Antibody Fv designs against a putative T6SS immunity periplasmic lipoprotein from Franconibacter helveticus

Target: MKKYFLPFFVLLLAGCPSGDRINLSTADVKLTDGKLCVYVKEKLLLASENILRISIWSYEEQKNIYEKTHTDSSPVLKANRCLPDLDDVNFSHGYSYSVTISTPLHSYVTPEFQAVNTAHGFALSKREN

Starting Fv, numbered sequentially along each chain: VH: QVQLQQSGAELVRPGTSVKISCKASGYNFAMYFMGWVKQRPGHGLEWIGDIYPFNGQTNYNEKFKGKATLTADTSSSTAYMQLSSLTSEDSAVYFCATEYISLWYWGQGTTLTVSS VL: DIQMTQSSSSFSVSLGDRTTITCKASEDIDNFLAWFQQKPGNAPRLLISGDNNRATGVPSRFSGSGSGKDYTLSITSLQTEDVATYYCQQDYSTIITFGGGTKLEIK

A model of the two together, with the target as the first chain:
Amino acid sequence: MKKYFLPFFVLLLAGCPSGDRINLSTADVKLTDGKLCVYVKEKLLLASENILRISIWSYEEQKNIYEKTHTDSSPVLKANRCLPDLDDVNFSHGYSYSVTISTPLHSYVTPEFQAVNTAHGFALSKREN
Amino acid sequence: QVQLQQSGAELVRPGTSVKISCKASGYNFAMYFMGWVKQRPGHGLEWIGDIYPFNGQTNYNEKFKGKATLTADTSSSTAYMQLSSLTSEDSAVYFCATEYISLWYWGQGTTLTVSS
Amino acid sequence: DIQMTQSSSSFSVSLGDRTTITCKASEDIDNFLAWFQQKPGNAPRLLISGDNNRATGVPSRFSGSGSGKDYTLSITSLQTEDVATYYCQQDYSTIITFGGGTKLEIK
């Protein structure tokens, strides 16, 4: 609410004007067959759109460790489906990451997750701070 | 740690309204849905609906449309459920719940008793 | 809505034994399933999600299996603290649904 540049004649519901929030949604992570699965729940999929870019940010390295841009034959982002083509990504044990899916109109961002190698294979954990 | 803290027990009369709160901490409240669940003795767990706090999007179970109203305040990381036109059928324990990194977290529950 | 059916409402089982609890979805839910344990007076506690992912602090005697419409929770070496009601849940669809619950009792 705070300091808006908009006139105060109509502050509907103390609301903000539309902006970056309507273009942003949440993706999530899980393990499927021991591999990272990045997906968007049906209720969080804002529109049927092609995937333009997938990027994986490393919190420890402060850079993207993976980036794939689709210029031809872009896959459609579908609800409840693992993103294709993440099998080749190498995660460092104990490092934390976030994945961003970019479409023409929207972005979907996972929470920060920690990659862990255990005696039983690859695992995901939430980062504790 | 992810924690969901609900408001205390309520004893109310039929025909009134009640508002139950769920304060979240330990994760990005705005970016994950907050769901609400009803549990009556002998009736198991019943999903009421959920809210995505960033944009206010709600999804209601048809059984609870008109009964429950879900809101969220991102500045206080608190979700709310208002139950209206209360009857004895609304007496139950109500939980808030969310899913974060494929793990489920639940509030401690709020007991609502609707009694004449 | 996707209906979740737990075929048994209760079991009586001896300490140390193995038991299984089943859950059937009315539609394919692609492992968007979770198992919860609930003791009287408490909130449900996550045991297992998805492809047999045990939640933190859940003993290895709990395991999940299944795919499509048919899912199973297995409890080996049953202990007294395992006396509880167990629920399955799907979150494949926008409206989440639960099984009716299975109460586990000790003989």

All structures and outcomes here were computed, and none was measured.

1. Heavy Ile101→Asn changed a CDR-H3 residue that lay against target Pro111 and Lys126. The design underperformed the template, the starting Fv, by a wide margin in silico. No reliable complex was predicted. A polar amide was probably a poor match for the proline ring and the lysine's hydrocarbon stem.

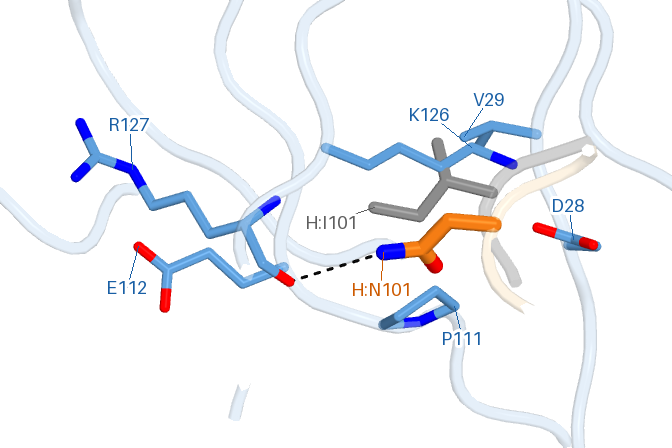
Heavy Ile101→Asn near target Pro111 and Lys126, with the old side chain gray, the new one orange and target residues blue. Dashes in these pictures mark polar contacts in a single prediction; the text follows the consensus of the predictions, so the two can differ.

2. Heavy Ser102→Val replaced a CDR-H3 serine that hydrogen-bonded to the backbone of target Val29. This design was expected to be a much weaker binder, and its placement was uncertain. Valine has no hydroxyl to offer that strand, and its branching may also have crowded the site.

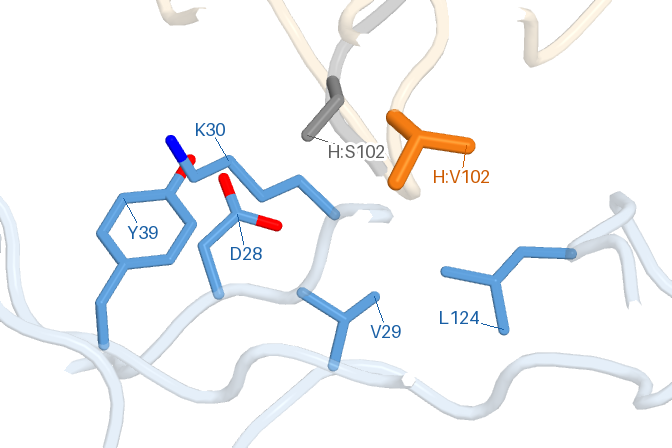
Heavy Ser102→Val near target Asp28, Val29 and Lys30.

3. Heavy Asp50→Ser, light Phe32→Tyr and light Ser93→Gly were combined. Asp50 in CDR-H2 had formed a salt bridge with target Lys43, Phe32 in CDR-L1 had rested on target Tyr39 and Asn80, and Ser93 in CDR-L3 had grazed target Glu42. The result was inferior by the score. The Fv docked differently, with light Tyr32 against target Pro75, Lys78 and Pro84 and hydrogen-bonded to the Val76 backbone, while Ser50 and Gly93 made no lasting contact. Losing the salt bridge may have loosened the original pose, but no mutation was tested alone.

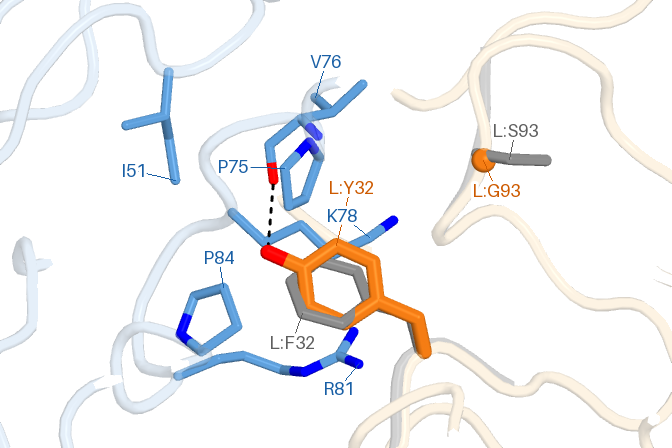
Light Phe32→Tyr and Ser93→Gly near target Pro75, Val76, Lys78 and Pro84, with the template superimposed on the variant's pose.

4. Light Thr94→Leu altered a CDR-L3 residue that touched target Lys43 and hydrogen-bonded to target Glu42 through both side chain and backbone. The mutation was computed to be strongly unfavorable. The prediction settled on no dependable pose. Leucine lacks the hydroxyl and may have been too long to sit beside this short helix.

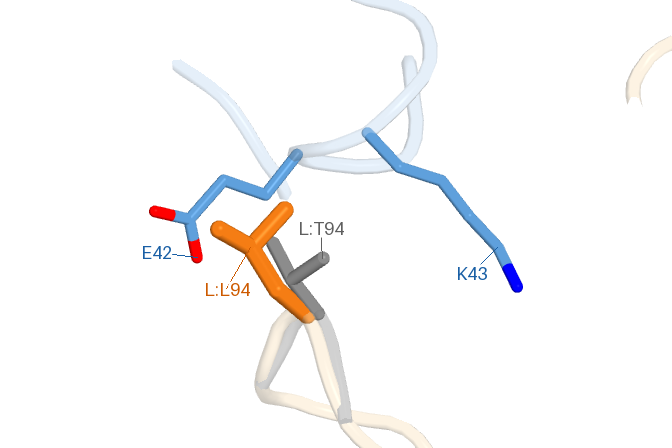
Light Thr94→Leu beside target Glu42 and Lys43.

5. This design carried heavy Asp50→Thr, heavy Tyr100→Gly and light Phe32→Asn. The old residues had, respectively, paired with target Lys43, covered target Pro111 and Lys126 from CDR-H3, and leaned on target Tyr39 and Asn80. It was far inferior by the score and could not be placed with confidence. Removing a charge and two aromatic rings probably stripped away too much interface, though the share of each was unknown.

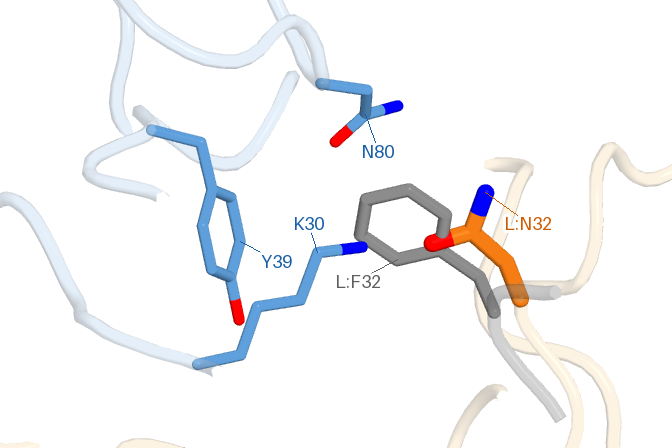
Light Phe32→Asn near target Tyr39 and Asn80, with the variant overlaid on the template's pose.

6. Heavy Met31→Gln and Tyr32→Trp, both in CDR-H1, were joined by light Phe32→Leu. Met31 had lain on target Leu24 and made a backbone hydrogen bond to target Thr26. Tyr32 had touched target Thr26 and Pro111, and Phe32 target Tyr39 and Asn80. A much weaker binder was expected, and no trustworthy pose emerged. Added polarity beside Leu24, the bulk of tryptophan or the missing light-chain ring could each have contributed.

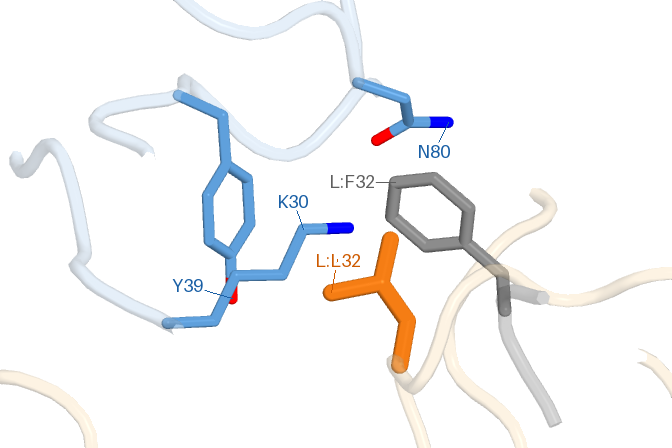
Light Phe32→Leu near target Lys30, Tyr39 and Asn80.

7. Heavy Phe54→Gly, light Asp51→Ala and light Thr94→Val came together. Phe54 in CDR-H2 had packed against target Arg21, Asp51 in CDR-L2 had sat near the like-charged target Asp33, and Thr94 had hydrogen-bonded to target Glu42. The design badly underperformed in silico, leaving its position unresolved. Loss of the ring or the hydroxyl plausibly outweighed any relief of charge repulsion.

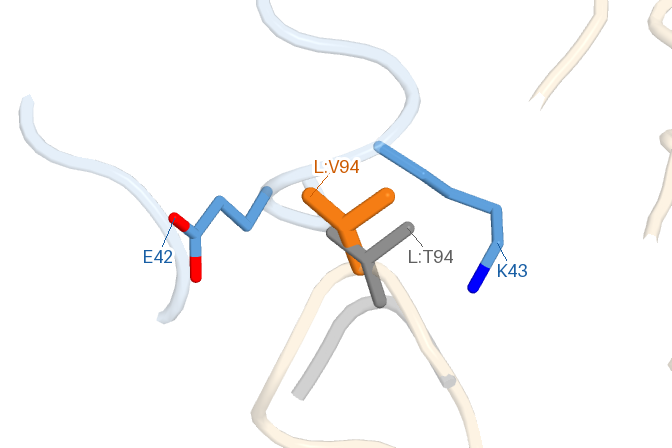
Light Thr94→Val next to target Glu42 and Lys43.

8. Heavy Ile101→Val shortened the side chain on target Pro111 and Lys126 by one carbon. The mutation was computed to be unfavorable. Valine still reached both residues, but heavy Tyr52 lost a hydrogen bond to target Thr26 while gaining contact with Lys43, and heavy Phe54 picked up target Ser25. With design 1, this suggested that the site needed both the greasiness and the full size of isoleucine.

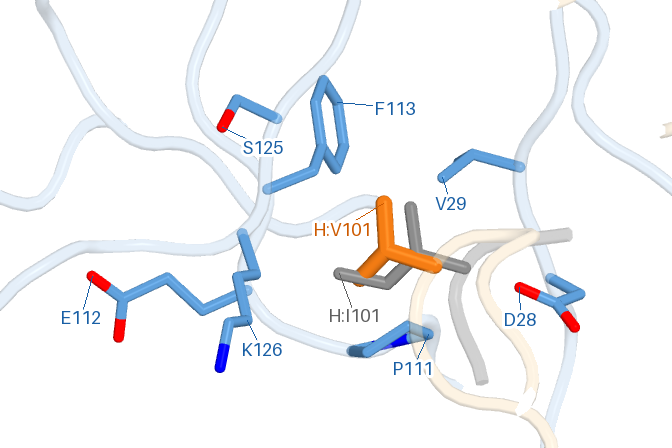
Heavy Ile101→Val among target Pro111, Phe113 and Lys126.

9. Heavy Leu103→Glu placed an acid at a CDR-H3 position with no steady hold on the target. The design outperformed the template in silico and replaced it. Glu103 made no persistent contact either, so the contacts did not explain the gain. An effect on loop shape or overall charge was possible.

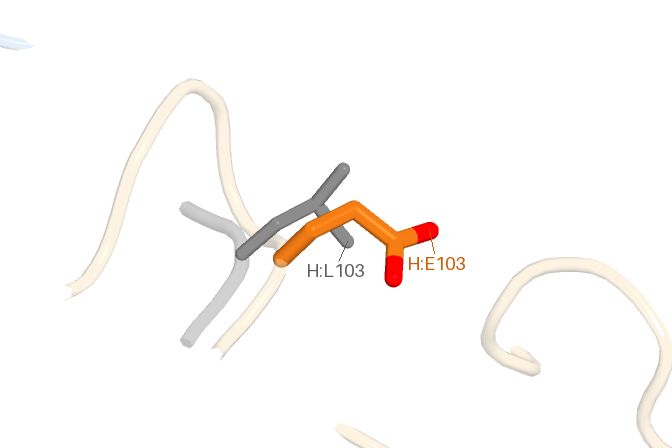
Heavy Leu103→Glu, with no target residue near enough to be drawn.

10. Light Thr94→Val, on its own, swapped the hydroxyl that bonded to target Glu42 for a methyl. The design was expected to be a much weaker binder than the new template. Valine touched Glu42 and Lys43, but both hydrogen bonds to Glu42 were gone. Matching threonine's shape was apparently not enough in this background.

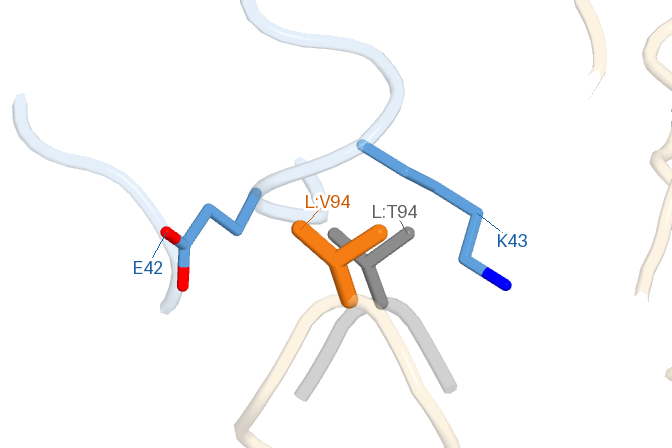
Light Thr94→Val alongside target Glu42 and Lys43.

11. Heavy Gly26→Asp and Gln57→Lys accompanied light Thr94→Val. Gly26 in CDR-H1 had no regular target contact, Gln57 in CDR-H2 had hydrogen-bonded to the backbone of target Lys43, and Thr94 had bonded to target Glu42. The combination was superior by the score and became the template. Asp26 stayed clear of the target and Lys57 only brushed Lys43. Val94 packed against Glu42 and Lys43 and now made a backbone hydrogen bond to Lys43, while heavy Tyr100 gained packing on target Pro111. Given design 10, one or both heavy mutations seemed to compensate for the valine, perhaps by letting CDR-L3 settle differently on the helix.

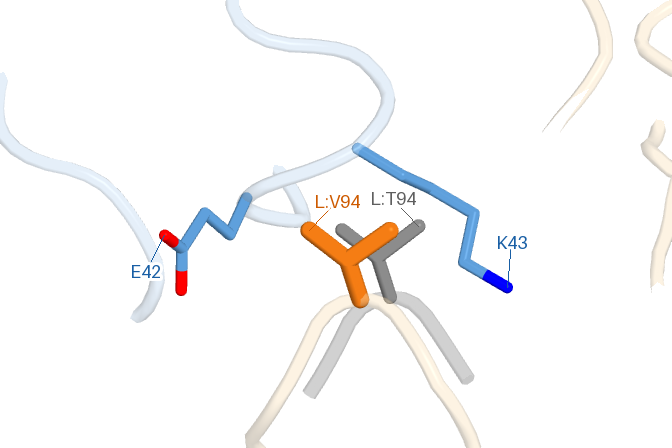
Light Thr94→Val facing target Glu42 and Lys43.

12. Heavy Phe54→Lys and Glu99→Arg were made with the reversion light Val94→Thr. Phe54 had covered target Arg21 and Leu24, and Val94 target Glu42 and Lys43. Glu99 in CDR-H3 had formed a salt bridge with target Lys41 while lying near target Asp28. The set was computed to be highly unfavorable, with no credible pose. Positive charges facing Arg21 and Lys41 were a likely cause, although the mutations were not separated.

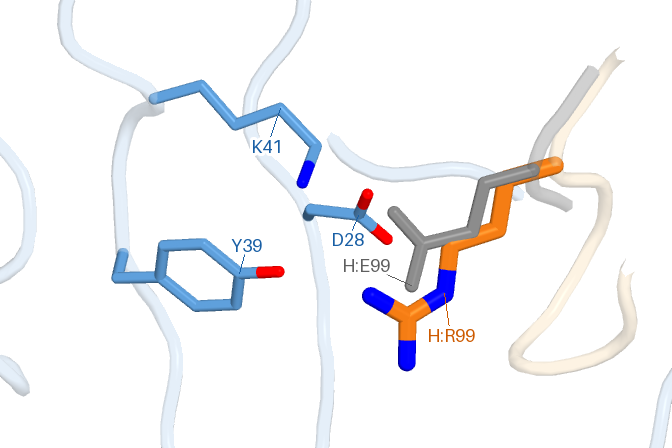
Heavy Glu99→Arg near target Asp28, Tyr39 and Lys41, with the variant overlaid on the template's pose.

13. Light Ile96→Asp changed a CDR-L3 residue that scarcely reached target Lys43. The design was about level by the score, and the template was kept. Asp96 did form a salt bridge with Lys43. That lysine was already paired with heavy Asp50, so a second acid may have only repaid the cost of shedding its water.

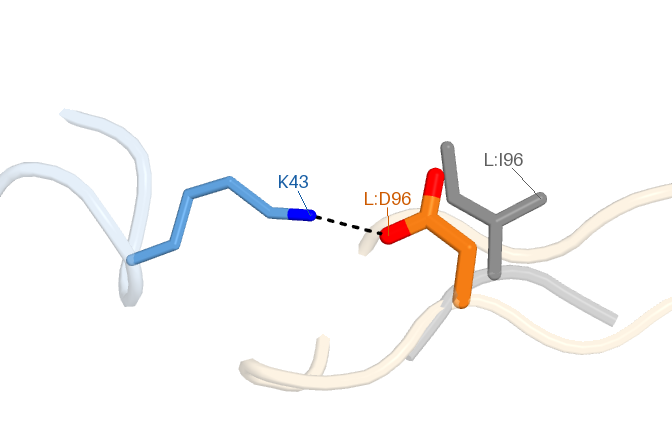
Light Ile96→Asp beside target Lys43.

14. Heavy Tyr32→His put a smaller ring where tyrosine had touched target Thr26 and Pro111. The design was expected to be a stronger binder and took over as the template. His32 kept the Pro111 contact and gave up the one with Thr26. A compact ring may have fitted more comfortably, but no new contact accounted for the gain.

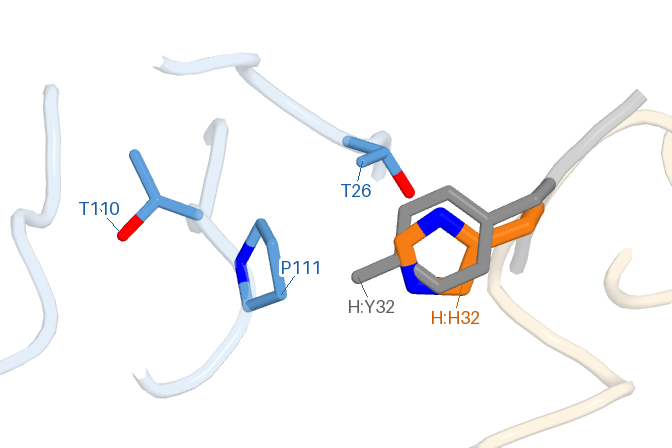
Heavy Tyr32→His near target Thr26, Thr110 and Pro111.

15. Heavy Asp26→Glu, Asn28→Gln and Ile101→Asn were combined. Asp26 had been out of steady contact, Asn28 in CDR-H1 had rested on target Tyr4, and Ile101 had packed against target Pro111, Phe113 and Lys126. The design greatly underperformed in silico. Glu26 just reached target Asn129 and Gln28 stayed on Tyr4, but Asn101 kept only Lys126, which heavy Tyr100 no longer touched. In light of design 1, lost nonpolar packing at heavy 101 was the likeliest cause.

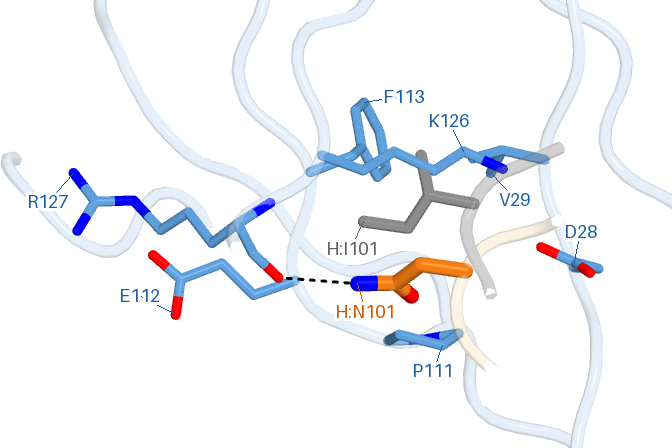
Heavy Ile101→Asn near target Pro111, Phe113 and Lys126.

16. Light Asp51→Ala removed an acid that hydrogen-bonded to the backbone of target Asp33 while sitting near its negative side chain. The mutation was computed to be roughly neutral and was not kept. Ala51 had no stable contact, while heavy Ser102 gained packing on target Lys30 and heavy Tyr105 on target Lys126. The lost bond and the relieved repulsion may have canceled out.

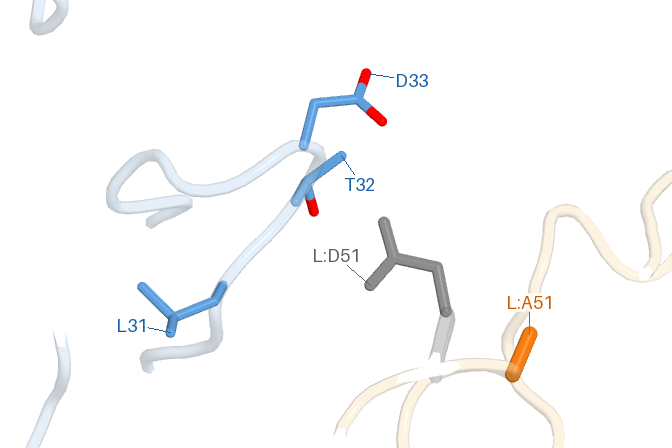
Light Asp51→Ala near target Leu31, Thr32 and Asp33.

Design 14 was the best overall, with a confidently predicted interface, and was far superior to the starting Fv by the score. It carried heavy Gly26→Asp, Tyr32→His, Gln57→Lys and Leu103→Glu, and light Thr94→Val.

Its sequence: VH: QVQLQQSGAELVRPGTSVKISCKASDYNFAMHFMGWVKQRPGHGLEWIGDIYPFNGKTNYNEKFKGKATLTADTSSSTAYMQLSSLTSEDSAVYFCATEYISEWYWGQGTTLTVSS VL: DIQMTQSSSSFSVSLGDRTTITCKASEDIDNFLAWFQQKPGNAPRLLISGDNNRATGVPSRFSGSGSGKDYTLSITSLQTEDVATYYCQQDYSVIITFGGGTKLEIK

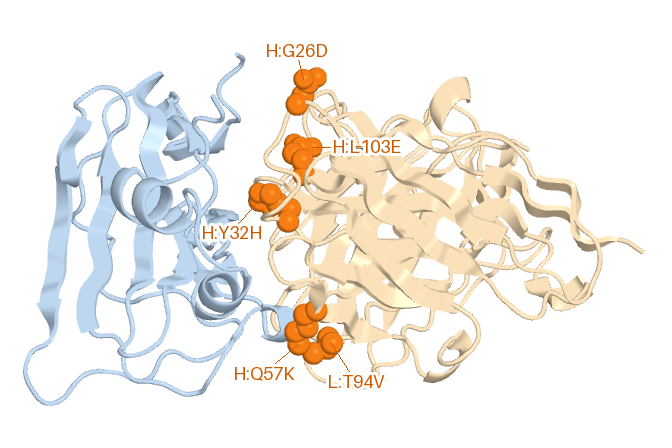
The final complex, with the target pale blue, the Fv pale orange and side chains that differ from the start as orange spheres.

The predictions favored a full-sized nonpolar side chain, isoleucine, at heavy 101 against target Pro111, Phe113 and Lys126, and a small hydroxyl at heavy 102 for the target Val29 backbone. Histidine was preferred to tyrosine at heavy 32, and glutamate to leucine at heavy 103, for unclear reasons.

The favored designs also kept acids facing the target's lysines: heavy Glu99 and light Asp91 at Lys41, and heavy Asp50 at Lys43. Around these, heavy Phe33 covered both lysines, heavy Met31, Tyr52 and Phe54 met target Arg21 and Leu24 to Thr26, heavy Tyr100 lay on Pro111 and Lys126, and light Phe32 and Tyr92 met Asn80. These residues were changed only in combination or not at all, so their individual importance remained an inference. Light 94 suited a small branched residue: threonine, or valine when accompanied by the mutations at heavy 26 and 57.

The predictions argued against shrinking heavy 101 or making it polar, valine at heavy 102, leucine at light 94, and combinations that removed interface rings or pointed positive charge at Arg21 and Lys41. Adding a second acid at Lys43 or removing the one near Asp33 brought no computed benefit.